# Replacements in an antibody Fv designed against phosphopantetheine adenylyltransferase

The target is an actinomycete phosphopantetheine adenylyltransferase: MRVCCPGSFDPVTNGHIDVFTRAARMFDEVTVLVTYNPNKSGLFTPQERIDLIQGALADHGGPEVSKITVDTWDSLLVDYLSDHEIPALVKGLRSSLDYEYELPMAQMNQRLTGVDTFFLLTDPKYGYVSSSICKEVAKYGGDVHGLLPENVADAVAERYRAD

The starting design is an antibody Fv: VH: EVQLVESGGGLVQPGGSLRLSCAASGFTVSYYSMHWVRQATGKGLEWVSGIYAGGVTEYPDSVKGRFTISRENAKNSLYLQMNSLRAGDTAVYYCARDPDMFTLEYLGFDVWGQGTTVTVSS VL: DIQMTQSPSTLSASVGDRVTITCRASQSVGLVLAWYQQKPGKAPKLLIYKASSLESGVPSRFSGSGSGTEFTLTISSLQPDDFATYYCKQESLISTFGQGTKVEIK

Predicted starting complex, target first:
């Protein structure tokens, strides 16, 4: 079965990489889909996000990485899934608050597209890691190594220094 | 440029009907969730209808059965059909855009029109 | 339906003051909360989405925090442009606004 891990990944975190690689061990093919909101700017461009994810996966290694494709899409998620014949999404959950946010979105997708969502529990050591928290820490000069893949932590630090 | 322009407001008697229009430019209406929000003079905001990408519609109990949201993709427009109007429906009516379906993230109502006024005389 | 209650209903403040507005939900809304600013005769403007994320073009003196049932909008140093009414909104298939908080010149 083909599955999709959609998200902004601005930037990708160690928690995300854990979910991608666990999905790749359980399913035949995993597409990591960098979705962007055409109405919002992010810290990284979609291509930068792809490059960072690919670098992080290469550094992670393991045989399951060969089953992961990273792509981007600038329109409705449903159109991508239909075009690529992907029947399900996979998302990580760190906490009950993630579930409270993700459940209504999963129900909406199912109602609008018929696509189901699988949830994977994030490794507890990543339970406090989000793109938003890491950006906030880095914005005020904090160190994000250990929270983000090494290449991503370096890129975040450089981006906020250049701002 | 992204813009929403409401029209069709006016004076109407209780029990009457009115149809509001919202013309969108700078984006394709069918790619977004679209909403109507009203505000009576000196009062707060009240959400009164939404149409989601894929065509699902929702209403609060206060207007359910009386109001119908729709869109016409060929005209890039959103509509609100209001029937059985009451004095309590007197308000400025805004249309608003919601980009939540692009990214699976809650993004709020990012674009609003300037509103059209509906007055239901009692 | 989920009720959203803001406090205070009105507050008076001076330029430079730190302003805090609270929004309470009748049941948990997780992080699905936004803040809007409205000036007289104008349409609302999105400030904060997903409880704490700043909308593009909104000044950094605005910040949001909270989750579940309690949320806070903070203006770190009030400016003349910030005298307005502020609304929180939860979103599910049914959206609900708070009653609003009017920030006035002291």
């Amino acid at each position: 079965m083909r599955v999709c891990c959609p998200g902004s990944f601005d930037p990708v975190t160690n928690g995300h990489i854990d979910v991608f690689t666990r999905a790749a061990r359980m399913f035949d093919e995993v597409t990591v889909l960098v979705t962007y909101n055409p109405n919002k700017s992010g810290l990284f461009t979609p291509q930068e996000r792809i490059d960072l994810i690919q670098g992080a996966l290469a550094d992670h290694g393991g045989p399951e990485v060969s089953k992961i494709t990273v792509d981007t899409w600038d329109s409705l998620l449903v159109d991508y899934l239909s075009d690529h014949e992907i029947p399900a999404l996979v998302k990580g959950l760190r906490s009950s608050l993630d579930y409270e946010y993700e459940l209504p979105m999963a129900q909406m997708n199912q109602r609008l597209t018929g696509v189901d969502t699988f949830f994977l529990l994030t490794d507890p050591k990543y339970g406090y890691v989000s793109s938003s928290i890491c950006k906030e820490v880095a914005k005020y000069g904090g160190d994000v190594h250990g929270l983000l893949p090494e290449n991503v932590a370096d890129a975040v630090a450089e981006r906020y220094r250049a701002d | 440029e992204v813009q929403l322009v409401e029209s069709g407001g006016g004076l109407v008697q209780p029990g009457g009907s009115l149809r509001l229009s919202c013309a969108a430019s700078g984006f394709t209406v069918s790619y977004y969730s679209m909403h109507w929000v009203r505000q009576a003079t000196g009062k707060g905001l009240e959400w009164v209808s939404g149409i989601y990408a894929g065509g699902v519609t929702e209403y609060p109990d206060s207007v359910k059965g009386r109001f119908t949201i729709s869109r016409e993709n060929a005209k890039n427009s959103l509509y609100l059909q209001m029937n059985s109007l009451r004095a309590g429906d007197t308000a400025v009516y805004y249309c608003a855009r919601d980009p939540d379906m692009f990214t699976l993230e809650y993004l709020g109502f990012d674009v609003w029109g300037q509103g059209t006024t509906v007055t239901v005389s009692s | 339906d989920i009720q959203m209650t803001q406090s205070p209903s009105t507050l008076s403040a001076s330029v430079g003051d730190r302003v805090t507005i609270t929004c309470r939900a009748s049941q948990s809304v997780g992080l699905v909360l936004a803040w809007y600013q409205q000036k007289p005769g104008k349409a609302p403007k999105l400030l904060i989405y997903k409880a704490s994320s700043l909308e593009s073009g909104v000044p950094s003196r605005f910040s949001g925090s909270g989750s579940g049932t309690e949320f806070t909008l903070t203006i770190s140093s009030l400016q003349p442009d910030d005298f307005a009414t502020y609304y929180c909104k939860q979103e599910s298939l049914i959206s609900t606004f708070g009653q609003g908080t009017k920030v006035e010149i002291k």

The site combines a helical surface, spanning Leu77–Leu81 and Leu97–Thr113, with strand residue Leu89 and the loops Thr35–Lys40 and Asp74–Leu76. Binder residues are marked HC (heavy chain) or LC (light chain), and unmarked residues belong to the target. Numbering is sequential along each chain. Every structure and binding outcome here is computed, and none has been measured.

Each trial is compared with the working design, the best so far. Initially this is the starting Fv, whose position on the target is uncertain.

## HC L104S

The first trial shortens HC Leu104 in CDR-H3, whose contacts are undefined, to serine. The replacement is predicted to be harmful. The pose stays unresolved, although losing a hydrophobic side chain is a plausible cause.

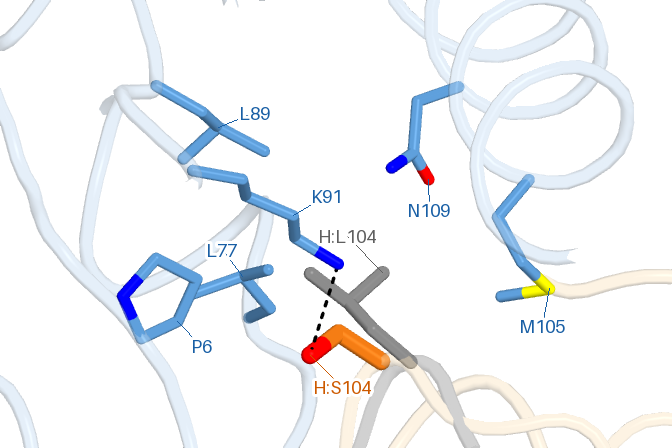
HC L104S near Leu77, Leu89 and Asn109, with the old side chain gray, the new one orange and target residues blue. Here and below, any dashes link polar atoms that lie close in one sampled model; the text follows the consensus of the predictions, so the two can differ.

## HC M101V, T103N and L104G

These replacements alter three CDR-H3 residues without established partners. Together they rank lower. No reliable pose emerges, and their effects cannot be separated.

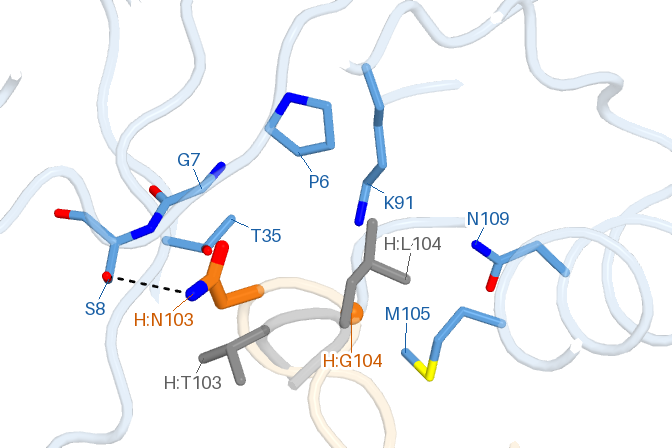
HC T103N and L104G near Thr35, Met105 and Asn109.

## HC L104R

HC Leu104, still without known contacts, now becomes a long, charged arginine. This variant is predicted to bind worse, and its placement remains uncertain. Since serine also lowers the ranking, the position may need hydrophobic character more than size.

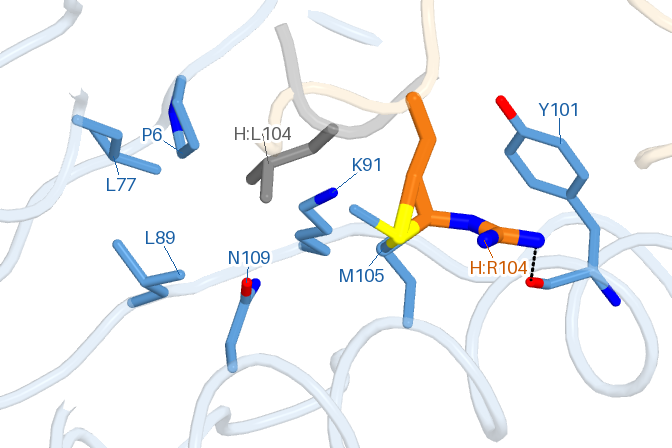
HC L104R near Leu77, Leu89 and Lys91.

## HC Y52P

Proline replaces HC Tyr52, a CDR-H2 residue with no assignable contacts. The change is expected to hurt. No dependable pose explains why, but proline both removes the aromatic ring and constrains the backbone.

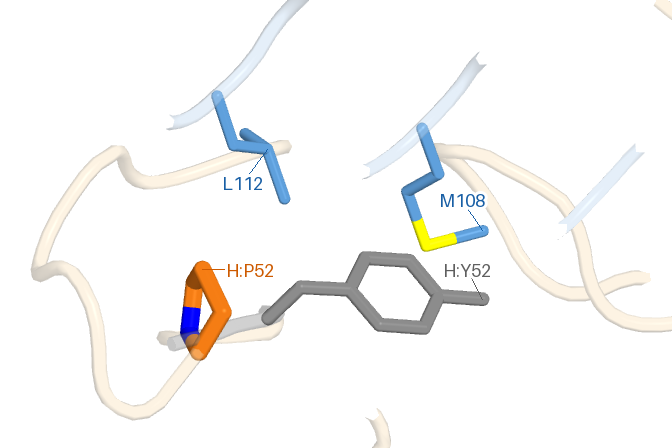
HC Y52P near Met108 and Leu112.

## HC G54K

Also in CDR-H2, HC Gly54 has no defined partner and is replaced by lysine. The variant ranks higher and becomes the working design. A pose now resolves, with the lysine grazing Val78, Asp79 and Leu112. A positive charge near Asp79 may be favorable, although such light contact explains little.

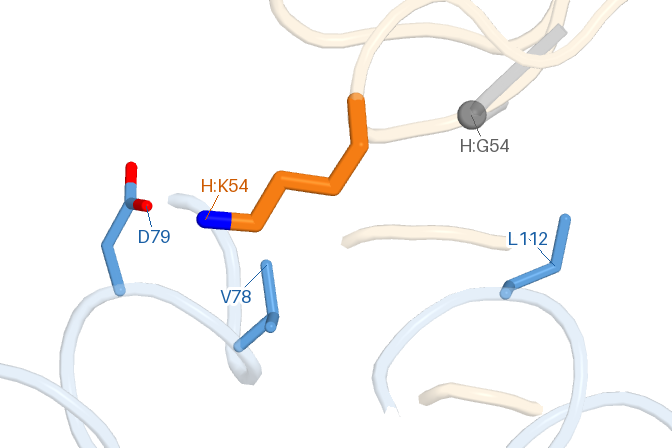
HC G54K beside Val78, Asp79 and Leu112.

## HC E58G

HC Glu58 in CDR-H2 forms a salt bridge with Arg111. Replacing it with glycine is predicted to be harmful. The pose becomes uncertain again, suggesting that the charge pair helps hold the Fv in place.

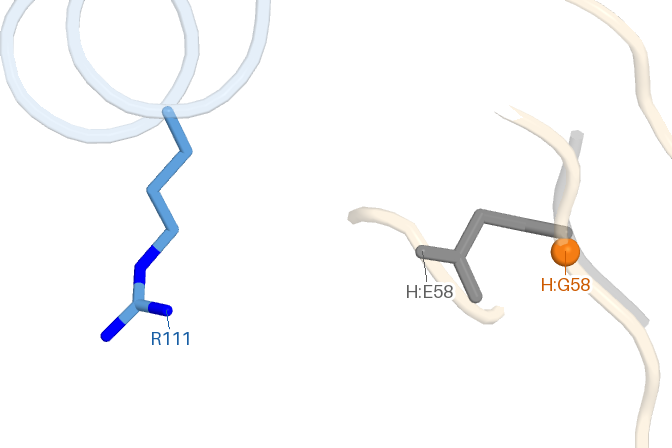
HC E58G beside Arg111.

## HC M101W, F102E and L104G

All three positions lie in CDR-H3. HC Met101 makes a backbone-to-backbone hydrogen bond with Leu77, HC Phe102 rests against Pro38, Asp74 and Ser75, and HC Leu104 meets Leu77 and Asn109.

The combination is predicted to bind far worse, and no settled pose survives. Tryptophan might crowd the interface, glutamate might repel Asp74, and glycine removes hydrophobic packing, but the trial cannot apportion the loss.

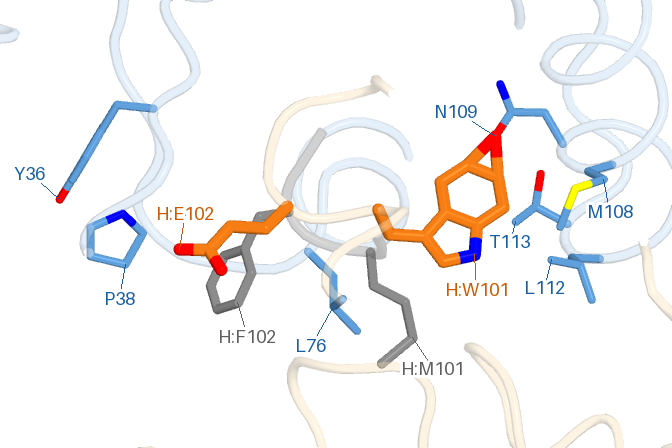
HC F102E and M101W near Pro38, Leu76 and Leu112.

## HC Y31N, F102M and Y106R

HC Tyr31 in CDR-H1 lies against Leu76. In CDR-H3, HC Phe102 covers Pro38, Asp74 and Ser75, while HC Tyr106 touches Met105 and hydrogen-bonds through its backbone to Tyr101. Replacing all three ranks far higher, and the set is carried forward.

HC Asn31 contacts Ser75 and hydrogen-bonds to the Leu76 backbone. HC Met102 retains Asp74 and Ser75, and HC Arg106 keeps the tyrosine's interactions while also reaching Met108. Elsewhere, HC Glu105 gains contact with Tyr101, and LC Val32 with Tyr101 and Met105. HC Tyr32 loses a hydrogen bond to Asn39, and HC Thr103 leaves Tyr36. The Fv may be seated more fully against the helix, though no single replacement can be credited.

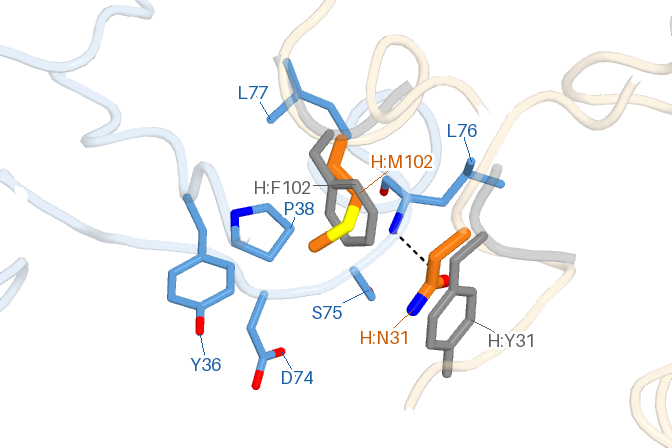
HC F102M and Y31N near Pro38, Asp74, Ser75 and Leu76.

## LC L93M

LC Leu93 in CDR-L3 nestles against Met108, Arg111 and Leu112. Methionine here is predicted to be harmless, ranking about the same, and is not retained. It keeps the same partners, while HC Tyr32 regains its bond to Asn39. This largely nonpolar patch appears to accept either side chain.

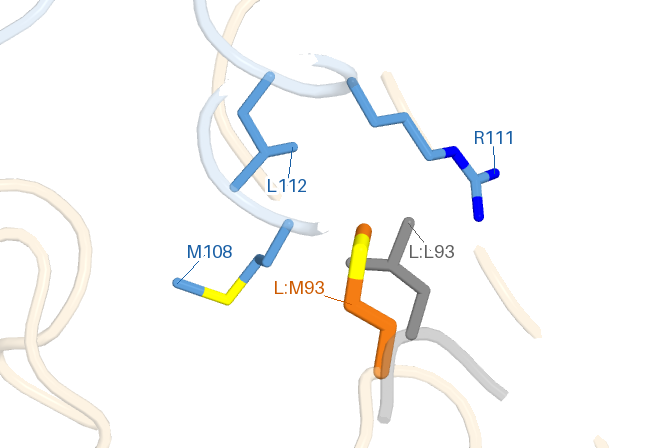
LC L93M beside Met108, Arg111 and Leu112.

## LC E91F

Phenylalanine replaces LC Glu91, a CDR-L3 residue that makes no consistent contact with the target. The result ranks lower. The ring reaches Met108, but HC Glu105 loses Tyr101, so the added bulk may disturb the neighboring CDR-H3.

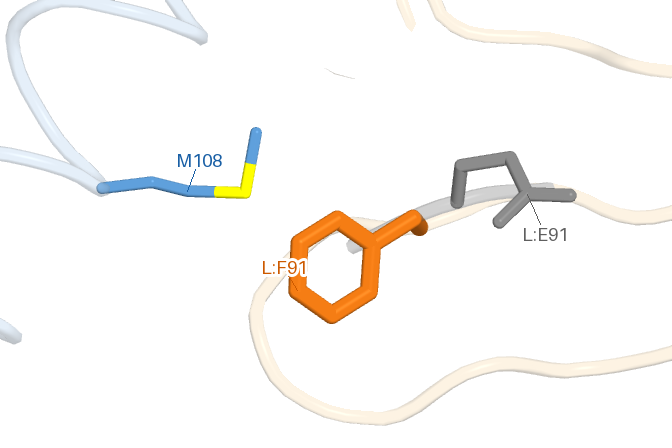
LC E91F beside Met108.

## HC E105F

HC Glu105 in CDR-H3, which sits against Tyr101, becomes phenylalanine. Predicted binding is far worse, and the Fv can no longer be placed reliably. Although aromatic rings can stack, this location may require a flexible, polar side chain.

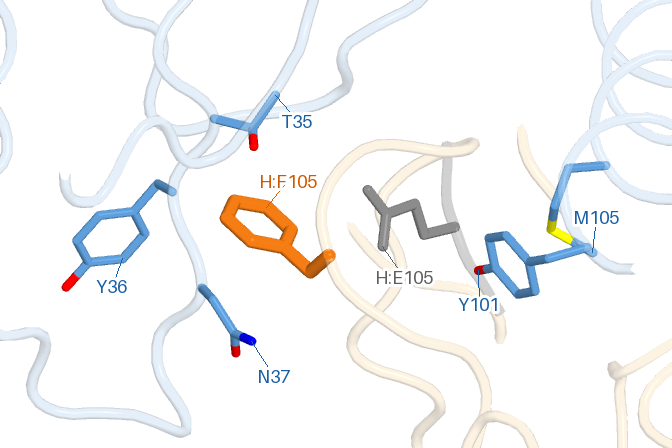
HC E105F laid onto the earlier design's pose, near Tyr36, Asn37, Tyr101 and Met105.

## HC S30T, HC A53R and LC Y49P

HC Ser30 in CDR-H1 brushes Leu76, HC Ala53 in CDR-H2 sits against it, and framework residue LC Tyr49 has no regular partner on the target. The three replacements are expected to hurt greatly, and the pose is lost. Arginine may crowd Leu76, or proline may distort the framework, but neither is tested alone.

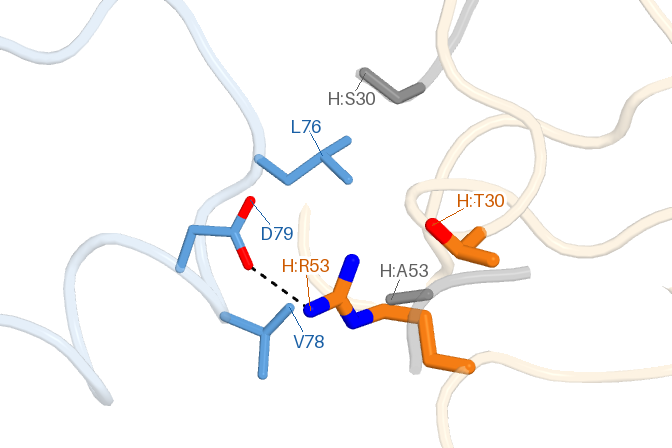
HC A53R and S30T near Leu76, Val78 and Asp79.

## HC Y32S

HC Tyr32 in CDR-H1 only skims Pro38. With serine in its place, the design is predicted to bind worse. The serine makes no lasting contact. HC Met102 gains a backbone bond with Leu77, but HC Asn31 loses Ser75 and Leu76, and HC Ala53 also leaves Leu76. The ring may therefore help position its neighbors.

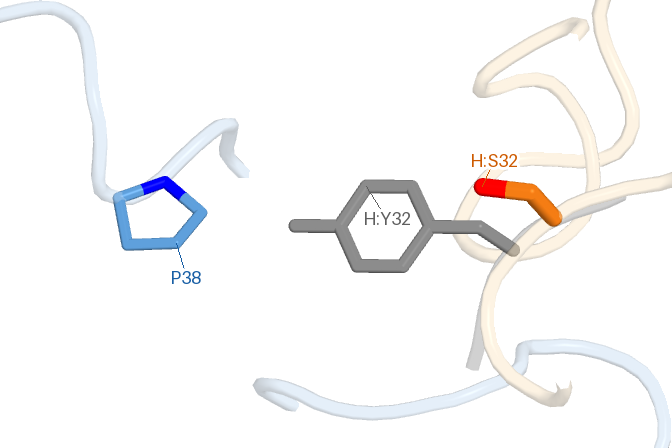
HC Y32S beside Pro38.

## HC S30D, R97F and D110E

HC Ser30 lightly touches Leu76. At the base of CDR-H3, HC Arg97 hydrogen-bonds to Asn39, while HC Asp110 does not steadily engage the target. This set ranks far lower.

HC Glu110 forms a salt bridge with Lys40 and HC Asp30 still grazes Leu76, but HC Phe97 finds no stable partner. HC Asn31 loses its bond to Leu76, and HC Met101 loses Leu77 and Leu112. The new charge pair apparently cannot offset these losses, whichever replacement causes them.

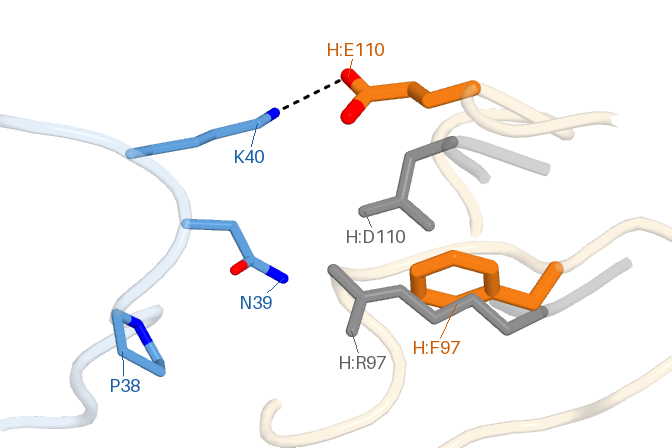
HC D110E and R97F near Pro38, Asn39 and Lys40.

## HC V56I

HC Val56 in CDR-H2 rests on Leu112. Extending it to isoleucine is predicted to be helpful, and the replacement is kept. HC Ile56 contacts both Arg111 and Leu112, and HC Lys54 now forms a salt bridge with Asp79. The extra carbon probably improves the fit against the helix.

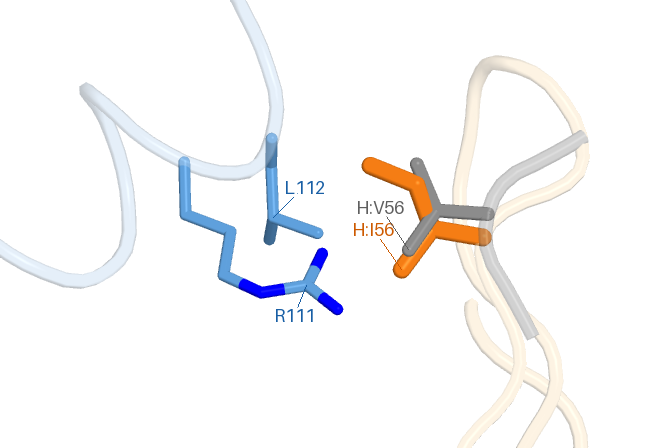
HC V56I beside Arg111 and Leu112.

## The final design and what the target favors

The best design carries HC Y31N, G54K, V56I, F102M and Y106R. It ranks far higher than the start and has a confidently predicted interface.

Its sequence is: VH: EVQLVESGGGLVQPGGSLRLSCAASGFTVSNYSMHWVRQATGKGLEWVSGIYAKGITEYPDSVKGRFTISRENAKNSLYLQMNSLRAGDTAVYYCARDPDMMTLERLGFDVWGQGTTVTVSS VL: DIQMTQSPSTLSASVGDRVTITCRASQSVGLVLAWYQQKPGKAPKLLIYKASSLESGVPSRFSGSGSGTEFTLTISSLQPDDFATYYCKQESLISTFGQGTKVEIK

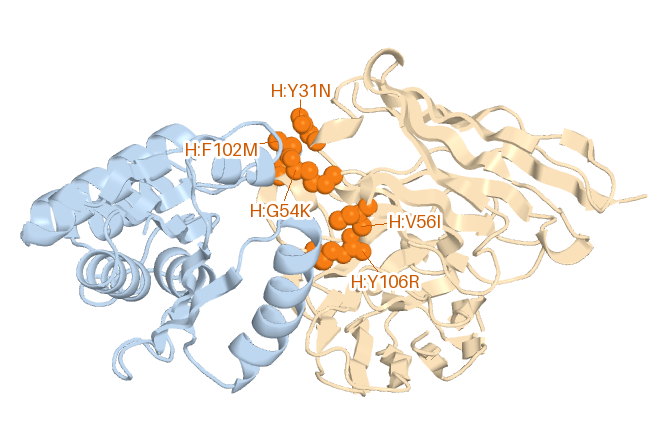
The final complex, with the target pale blue, the binder pale orange and side chains that differ from the start as orange spheres.

The predictions favor a hydrophobic center. HC Leu104 meets Leu77, Leu89 and Asn109, while HC Met101, HC Tyr52, HC Ile56 and LC Leu93 gather around Leu112. LC Leu31 and LC Val32 extend the nonpolar contact to Tyr101, and HC Met102 covers Pro38, Asp74 and Ser75.

Around this center, the models favor complementary charges, with HC Lys54 facing Asp79 and HC Glu58 facing Arg111. Hydrogen bonds link HC Asn31 to Ser75, HC Arg97 to Asn39, and both HC Glu105 and the HC Arg106 backbone to Tyr101. Support for HC Asn31, HC Met102 and HC Arg106 comes only from their joint introduction.

The predictions argue against serine or arginine at HC 104, proline at HC 52, glycine at HC 58, serine at HC 32, and phenylalanine at HC 105 or LC 91. They favor additions that preserve neighboring interactions over new contacts gained at their expense.